The target was mouse Prolactin-3D1, with the sequence: SKPTAMVPTEDLYTRLAELLHNTFILAADVYREFDLDFFDKTWITDRTLPLCHTASIHTPENREEVHETKTEDLLKAMINVSISWKEPLKHLVSALTALPGASESMGKKAADIKGRNLVILEGLQTIYNRSQANIEENENFDYPAWSGLEELQSPNEDTHLFAVYNLCRCIKRDIHKIDSYIKVLRCRVVFQNEC

The starting minibinder had the sequence: MKIEIIPDIDVFIIKEEGVKYVILDVNDSSIEVSLDASLEEVREAAEEQIDKALDAYDAETSDENYEEVVEELLERFERLRKN

Modelled complex:
């Protein structure tokens, strides 16, 4: 029979963990395909890798910091990262789909990642809202703006390719971080005191 | 109860003051390795970084995933050095 109750929070964490794991695999595949096709060009070795636009969103980076970060703060950080990717993913899909020499699969995988990011965001927001009794539901999340559009639209081929490369690199890194954190949070729900 | 994470890796070159270095990045934590390093030295560095990254989350990964990540890192390093 069809369920008539809300999905239990533990089940949402499980579904999110599976979705994030598989989304990381997709992001890693896109990055690897780009790397194999374009990385050997000298333009990448002569440039300094920029910080990802999400670098200003604090996320734990070691065991002590992970342990000390409250569930709601980690969820908020994850939501901010996911929201900050809505706009750049739209442009990444367009760029990879139009890129001469790129495999057709990269654009399709990027579009899949974009769609999955929306589902991930919805799931994270659902969990966050359940944990925030009497808290303003329309709280404005303060996520960083993406400022890479000019480089992505550059007529200079090397600037354009480097911008695409950086988006692929950064989405892979950020999805991996969210995937790691959802696993920590799921562990906290299941084991309550060991994560 | 350890969580399971597949380490995220990247291998790239940076240039600082005219000198090139290879960066081995695992879970957003990097180490510089000489372009002239032996594959054994690179493997040891990679394994050390992977172990540190897993420890940071009190995490583990399967032997198969671990080996695949190491081999991917070595393959990318070799490709960089060849060019």
């Amino acid at each position: 029979s069809k369920p008539t109750a809300m999905v239990p929070t533990e089940d949402l964490y499980t579904r999110l963990a599976e979705l994030l794991h598989n989304t990381f695999i997709l992001a890693a595949d896109v990055y690897r395909e780009f790397d194999l096709d374009f990385f050997d060009k000298t333009w990448i070795t002569d440039r300094t890798l920029p910080l990802c636009h999400t670098a200003s969103i604090h996320t734990p980076e070691n065991r002590e910091e992970v342990h000390e970060t409250k569930t709601e703060d980690l969820l908020k950080a994850m939501i901010n990262v996911s929201i900050s990717w809505k706009e750049p993913l739209k442009h990444l899909v367009s760029a990879l789909t139009a890129l001469p020499g790129a495999s057709e699969s990269m654009g399709k995988k990027a579009a899949d990642i974009k769609g999955r990011n929306l589902v991930i965001l919805e799931g994270l927001q659902t969990i966050y809202n359940r944990s925030q009794a009497n808290i303003e539901e329309n709280e404005n999340f303060d996520y960083p703006a993406w400022s890479g559009l000019e480089e992505l639209q550059s007529p200079n081929e090397d600037t354009h390719l480097f911008a695409v490369y950086n988006l692929c690199r950064c989405i892979k890194r950020d999805i991996h971080k969210i995937d790691s954190y959802i696993k920590v949070l799921r562990c906290r729900v299941v084991f309550q005191n060991e994560c | 109860m350890k969580i399971e994470i597949i380490p995220d890796i990247d291998v790239f070159i940076i240039k600082e003051e005219g000198v090139k270095y290879v960066i081995l990045d695992v879970n957003d934590s990097s180490i510089e390795v000489s372009l002239d390093a032996s594959l054994e030295e690179v493997r040891e560095a990679a394994e050390e970084q992977i172990d540190k990254a897993l420890d940071a989350y009190d995490a583990e990964t399967s032997d198969e995933n671990y080996e695949e990540v190491v081999e991917e890192l070595l393959e990318r390093f070799e490709r960089l050095r060849k060019n």

Structures and binding effects alike were computed, not measured.

## Design 1: Ile6His/Ile9Glu

In silico, Ile6His/Ile9Glu sharply lowered affinity relative to the starting binder, which remained the parent. In the binder's N-terminal loop, Ile6 had rested against target His21, and the backbones of Ile6 and Ile9 had hydrogen-bonded to target His176 and Lys172, respectively. With both side chains made polar, the model found no reliable binding mode, so the loss could not be traced to either mutation.

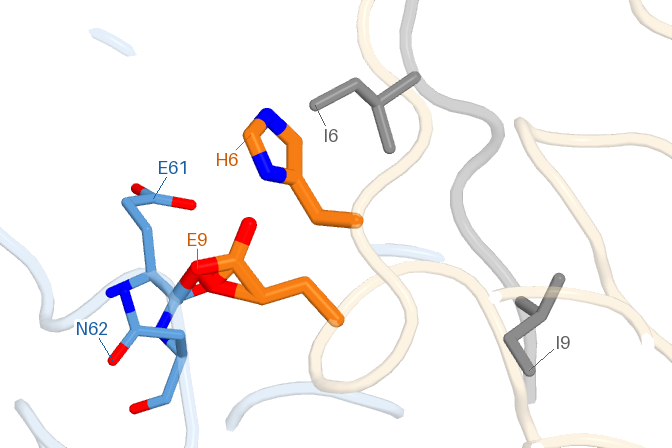
Ile6His/Ile9Glu near target Glu61 and Asn62, with the parent overlaid on the new pose (old side chains gray, new ones orange, target residues blue). Throughout, dashed lines are the polar contacts of just the one model drawn; only those that persist from model to model count as bonds in the text.

## Design 2: Asn83Leu

Once Asn83Leu was introduced, the design was predicted to bind more tightly, and it became the parent. The binder's C-terminal asparagine had only grazed target Asp40, whereas leucine lay against target Phe39. Elsewhere, binder Ile6 gained contact with target Phe24, and binder Asp28 lost its packing against target Lys177. Leucine suits an aromatic neighbour, although the benefit could also have come from removing asparagine.

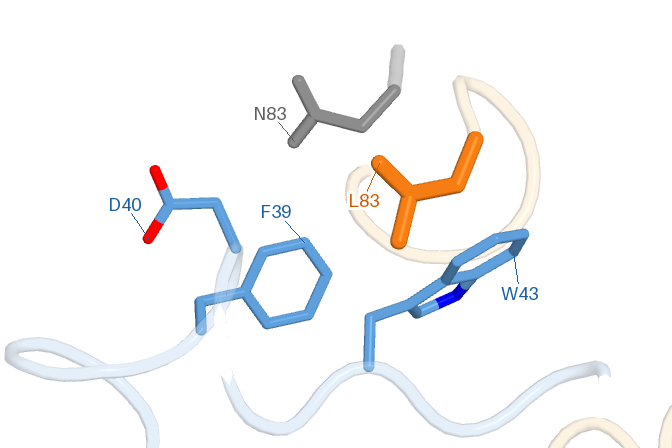
Asn83Leu beside target Phe39, Asp40 and Trp43.

## Design 3: Glu4Asp/Asp10Val

For Glu4Asp/Asp10Val, the model expected binding to fall steeply, and the pair was dropped. Binder Glu4 had made a backbone hydrogen bond to target Lys183, while Asp10, on the binder's first strand, had touched and hydrogen-bonded to target Tyr31. Valine's side chain cannot form polar bonds, which may have mattered, but the new pose was too uncertain to interpret.

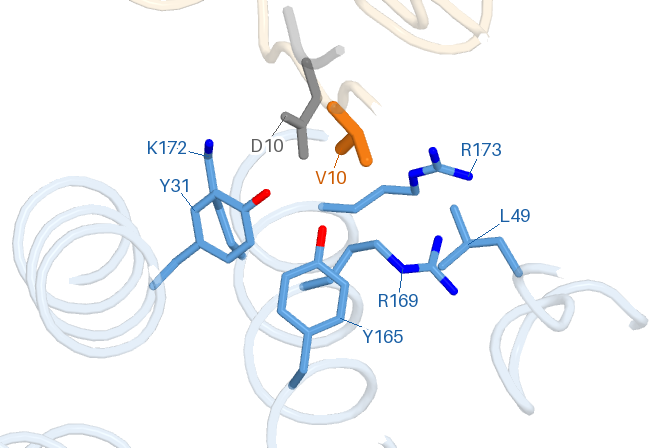
Asp10Val among target Tyr31, Tyr165, Arg169 and Arg173.

## Design 4: Pro7Ser/Leu83Ile

Grafting Pro7Ser/Leu83Ile onto the parent greatly loosened its predicted grip, and neither mutation was kept. Binder Pro7 had only brushed target His176, and binder Leu83 had leaned on target Phe39. No dependable complex emerged. Serine may have made the loop too flexible, or the β-branched isoleucine may have fitted poorly at the terminus.

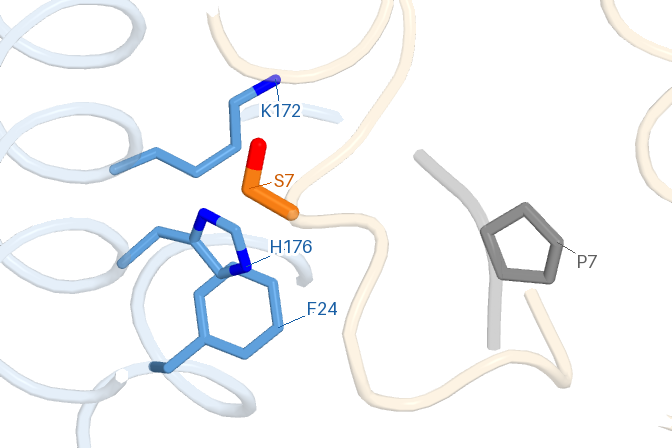
Pro7Ser near target Phe24, Lys172 and His176, with the parent overlaid on the new pose.

## Design 5: Ile5Asn/Asp28Tyr

In silico, Ile5Asn/Asp28Tyr lowered affinity severely, so the parent stood. Both binder positions lay in loops, where Ile5 had packed against target Ser180 and Asp28 had formed salt bridges with target Arg173 and Lys177. The pair removed a hydrophobic side chain and a complementary charge together, and without a trustworthy pose their effects could not be separated.

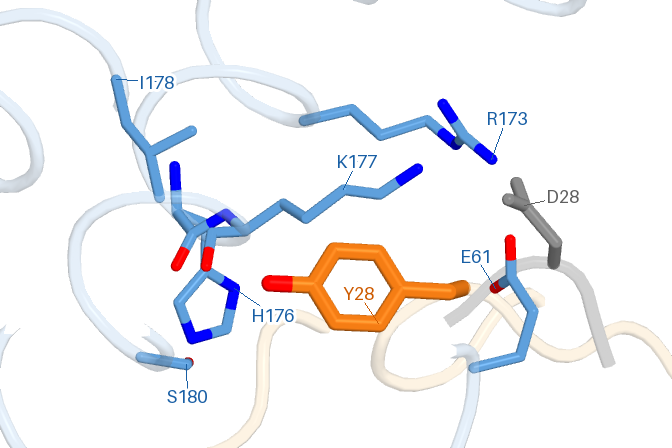
Asp28Tyr near target Arg173, His176 and Lys177.

## Design 6: Arg76Lys/Leu83Gln

With Arg76Lys/Leu83Gln in place, the design became a tighter binder in the model and took over as parent. On the binder's second helix, Lys76 preserved arginine's salt bridge to target Asp35 but hydrogen-bonded to target Tyr31 instead of Tyr165. Binder Gln83 merely skimmed target Phe39 and Asp40, so leucine's packing there was evidently dispensable. These contacts did not readily explain the gain.

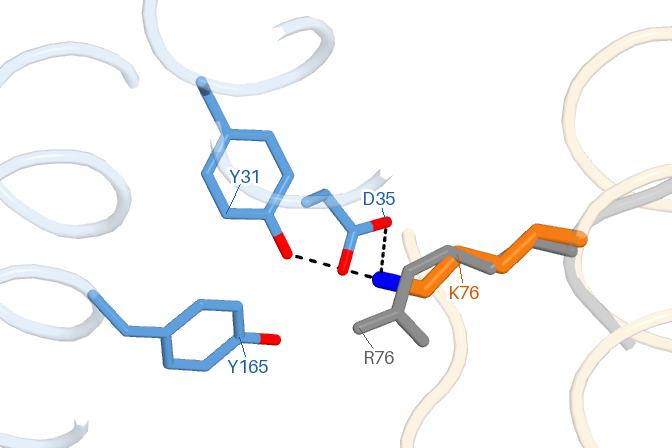
Arg76Lys with target Tyr31, Asp35 and Tyr165.

## Design 7: Ile13Trp/Asp28Gln

For Ile13Trp/Asp28Gln, binding was expected to fall, and the parent was retained. On the binder's first strand, Ile13 had packed against target Trp43; tryptophan instead met target Thr45 and Asp46, hydrogen-bonding to the threonine. Binder Gln28 touched and hydrogen-bonded to target Arg173, but the salt bridges to Arg173 and Lys177 were gone, as was that between binder Asp55 and target Arg63. Either weaker charge pairing or the bulky indole could have been responsible.

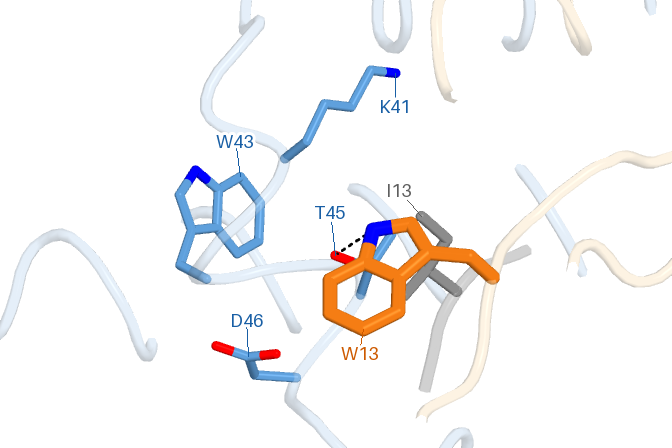
Ile13Trp beside target Trp43, Thr45 and Asp46.

## Design 8: Phe12Asn/Ile13Ala

Adding Phe12Asn/Ile13Ala to the parent loosened its modelled grip drastically, and the design was set aside. Binder Phe12 had lain against target Leu49 and Arg169; asparagine kept the Leu49 contact and hydrogen-bonded to target Tyr165. Binder Ala13 no longer reached target Trp43 and scarcely met Ile44. Nearby, binder Asp10 left target Tyr31 for a salt bridge with Arg173. Reduced packing along the strand was a plausible cause, though this design alone could not assign it to one position.

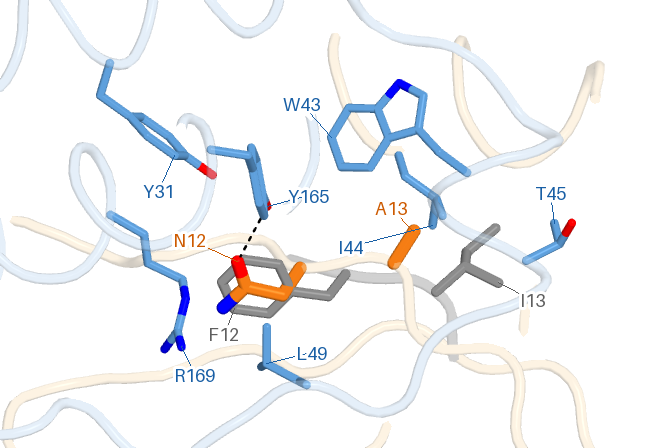
Phe12Asn/Ile13Ala near target Trp43, Ile44, Leu49, Tyr165 and Arg169.

## Design 9: Phe12Lys

In silico, Phe12Lys lowered affinity and was not carried forward. The binder's lysine gave up phenylalanine's contacts with target Leu49 and Arg169, lying instead against Tyr165 and hydrogen-bonding to Tyr31. Binder Asp28 also lost its salt bridge to target Arg173. A positive charge may have been unwelcome near target Arg169, and leaving Leu49 may have added to the cost.

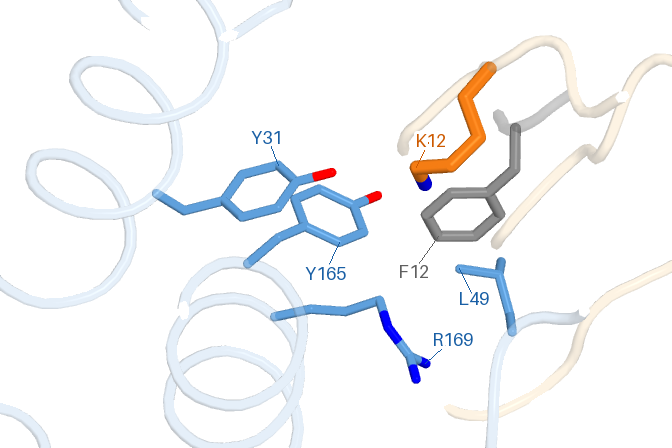
Phe12Lys among target Tyr31, Leu49, Tyr165 and Arg169.

## Design 10: Lys76Arg

Once Lys76Arg was introduced, predicted binding was neither appreciably tighter nor weaker, and the parent kept its lysine. Both binder side chains paired with target Asp35, with arginine hydrogen-bonding to target Tyr165 in place of Tyr31. Either cation therefore seemed adequate. Because this reversion differed from Design 2 only at position 83, it also pointed to Leu83Gln as the source of the gain in Design 6.

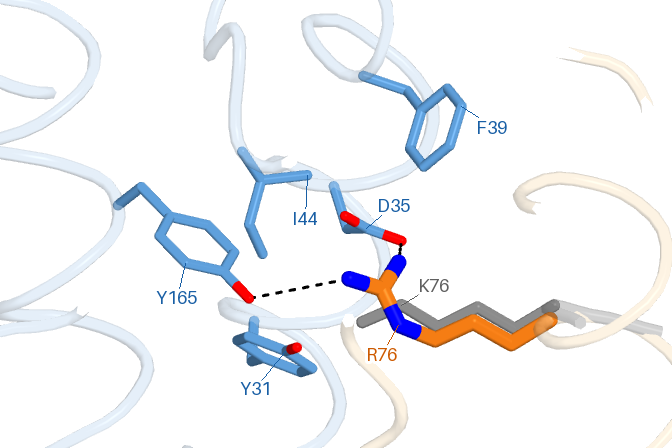
Lys76Arg near target Tyr31, Asp35, Phe39 and Tyr165.

## Design 11: Met1Lys/Ile6Met

For Met1Lys/Ile6Met, the model expected binding to fall, and both mutations were discarded. Binder residue 1 traded packing against target Phe191 for contact and a salt bridge with Glu194. Binder Met6 retained the backbone hydrogen bond to target His176 but lacked isoleucine's contacts with His21 and Phe24, and binder Ile5 came away from target Ser180. An ion pair at a chain end may have been poor compensation for looser packing along the loop.

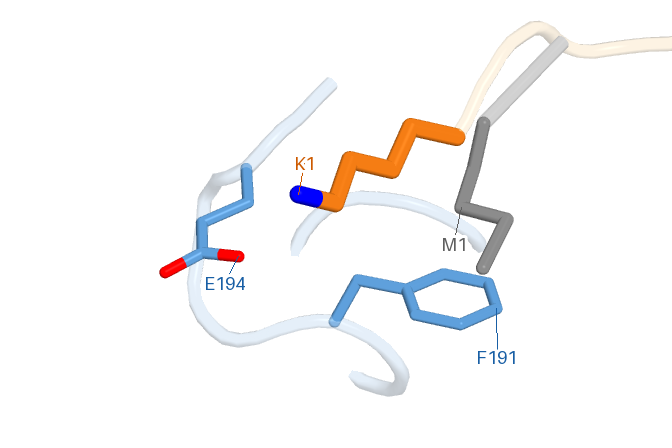
Met1Lys beside target Phe191 and Glu194.

## Design 12: Tyr57Phe

Grafting Tyr57Phe onto the parent loosened its predicted grip, so tyrosine stayed. From the binder's first helix, both rings packed against target Val66, Ser180 and Tyr181, and phenylalanine also reached Val184. Elsewhere, binder Asp28 lost a salt bridge to target Lys177, while binder Glu75 gained one to target Arg32. The hydroxyl apparently mattered at this partly polar site, but the local contacts did not show why.

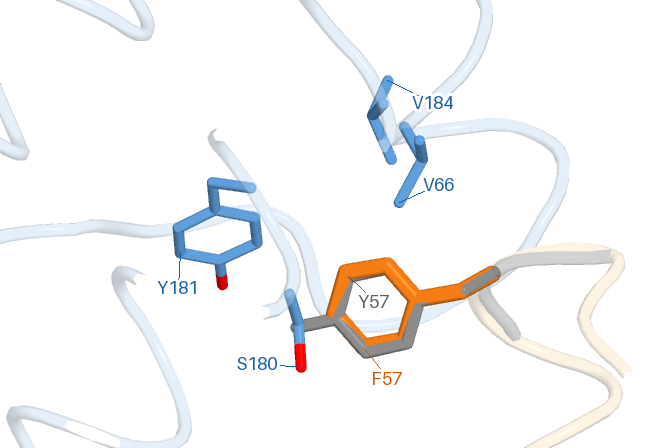
Tyr57Phe with target Val66, Ser180, Tyr181 and Val184.

## Design 13: Ile14Asn/Asn27Asp

In silico, Ile14Asn/Asn27Asp left affinity about the same, and the parent was unchanged. On the binder's first strand, residue 14 exchanged packing against target Leu49 for a hydrogen bond to its backbone, and neighbouring Lys15 gained hydrogen bonds to target Arg47 and Thr48. Binder loop residue 27 kept its backbone bond to target Arg173. The gains may have offset losses in the N-terminal loop, including the bond from binder Glu4 to target Lys183.

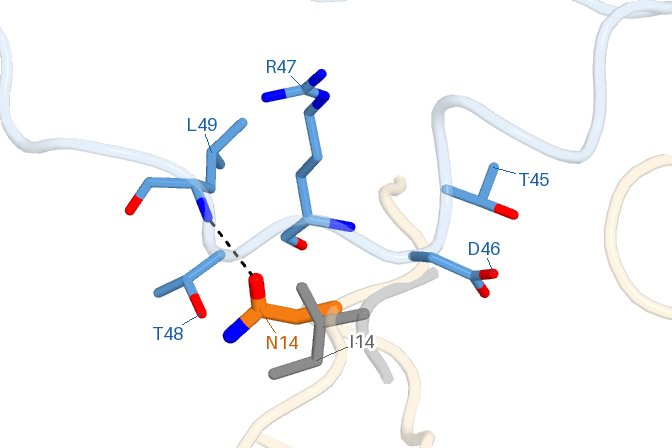
Ile14Asn alongside target residues Thr45 to Leu49.

## Design 14: Asp10Trp/Gln83Arg

With Asp10Trp/Gln83Arg introduced, the design became a far weaker binder in the model and went no further. Binder Asp10 had hydrogen-bonded to target Tyr31, whereas binder Gln83 had made only glancing contact. A large indole in place of a small acid seemed the likelier disturbance, but the binder could not be placed with confidence, and the terminal arginine might have contributed.

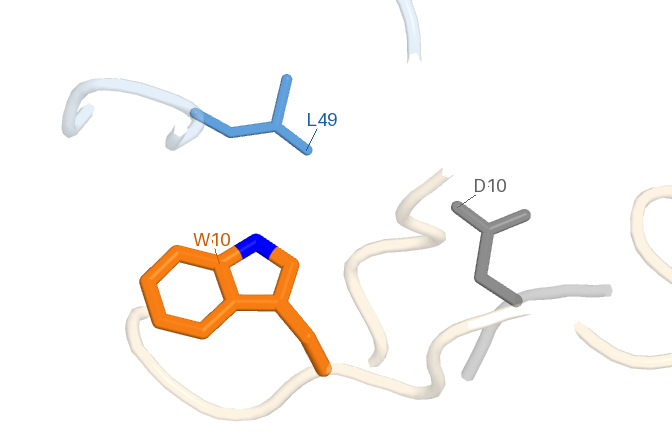
Asp10Trp near target Leu49, with the parent overlaid on the new pose.

## Design 15: Asp10Phe/Arg79Tyr

For Asp10Phe/Arg79Tyr, binding was expected to fall sharply, and the parent stood. Besides removing the binder's acid beside target Tyr31, the pair replaced Arg79 of the second helix, which had paired with target Asp35 and touched Leu36. No reliable pose resulted. Valine, tryptophan and phenylalanine at position 10 had all accompanied large losses, suggesting a preference for a small acid, although none was tested alone.

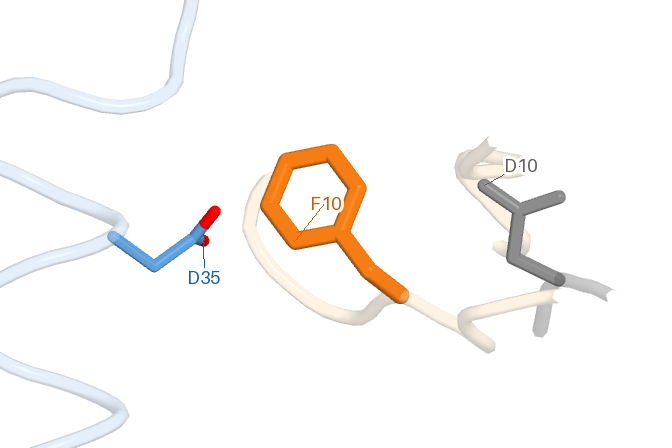
Asp10Phe near target Asp35, with the parent overlaid on the new pose.

## Design 16: Ile6Thr/Lys76Leu

Placing Ile6Thr/Lys76Leu on the parent greatly weakened its computed grip, and the pair was dropped. Binder Ile6 had contacted target His21 and Phe24, and binder Lys76 had bonded to target Tyr31 and Asp35. Threonine offers less nonpolar surface, and leucine lacks the charge shared by lysine and arginine. Either could have mattered; the complex was too uncertain to tell.

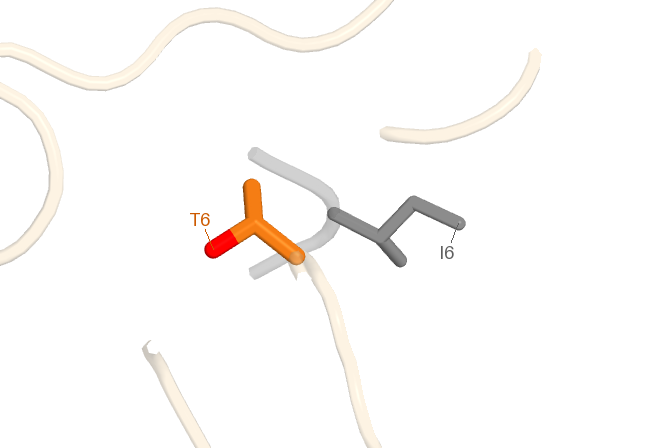
Ile6Thr with the parent overlaid on the new pose and no target residue near enough to draw.

## Design 17: Asp8Trp

In silico, Asp8Trp lowered affinity drastically and was not kept. In the binder's N-terminal loop, Asp8 had nestled against target Phe24 and His176 while forming a salt bridge with Lys172. This mutation alone left the model without a credible binding mode, probably because tryptophan removed the charge, crowded the site, or both.

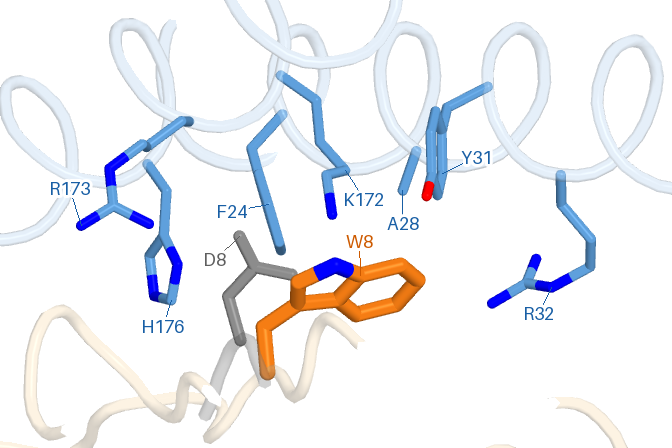
Asp8Trp among target Phe24, Tyr31, Lys172 and His176.

## Design 18: Phe12Asn/Lys76Arg

Once Phe12Asn/Lys76Arg was introduced, the design was predicted to bind slightly more tightly and became the parent. Binder Asn12 lost the contact with target Arg169 but packed against Trp43 and Leu49 and hydrogen-bonded to Tyr165. Binder Arg76 kept the bonds to target Asp35 and Tyr31 and added Tyr165, while binder Asp10 exchanged its hydrogen bond to target Tyr31 for a salt bridge with Arg169. Since Lys76Arg alone had been neutral, the small gain probably came from Asn12, perhaps acting with the arginine. The tolerance of Asn12 also implicated Ile13Ala in the loss in Design 8.

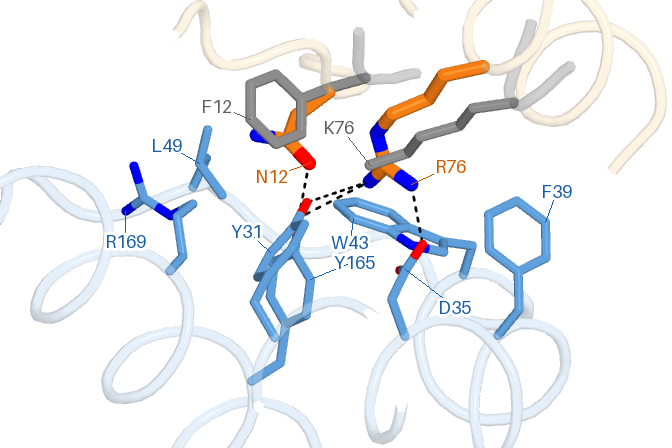
Phe12Asn/Lys76Arg with target Tyr31, Asp35, Trp43, Leu49, Tyr165 and Arg169.

## Recognition of Prolactin-3D1

Design 18 was the best overall. It differed from the start only by Phe12Asn/Asn83Gln, yet was predicted to bind far better, through a confidently modelled interface.

Its sequence was: MKIEIIPDIDVNIIKEEGVKYVILDVNDSSIEVSLDASLEEVREAAEEQIDKALDAYDAETSDENYEEVVEELLERFERLRKQ

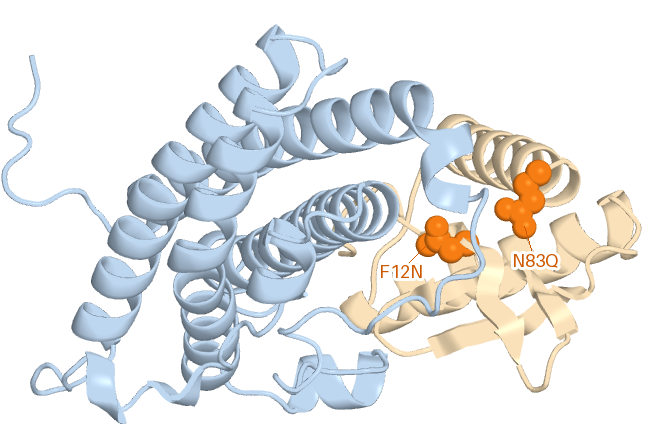
The whole final complex, with the target pale blue, the binder pale orange and the Phe12Asn/Asn83Gln side chains as orange spheres.

The predictions favored a binder whose N-terminal loop laid hydrophobic side chains along the target: Met1 on target Phe191, Ile3 on target Lys183, Val184 and Cys187, and Ile5 on target Ser180. They also favored complementary charges. Binder Asp8, the clearest case, paired with target Lys172, while binder Asp10 and Asp55 met target Arg169 and Arg63. Target Asp35 was served by binder Arg79 and either lysine or arginine at position 76, beside binder Leu80 on target Phe39 and Trp43.

Elsewhere on the binder, the model preferred tyrosine to phenylalanine at 57, an uncharged residue able to reach target Leu49 at 12, glutamine at 83, and probably isoleucine at 13. It argued most directly against tryptophan at 8 and lysine at 12. Paired mutations gave less certain warnings against hydrophobic residues at 10, replacing the N-terminal loop's isoleucines or proline, and removing the charges at 28, 76 and 79.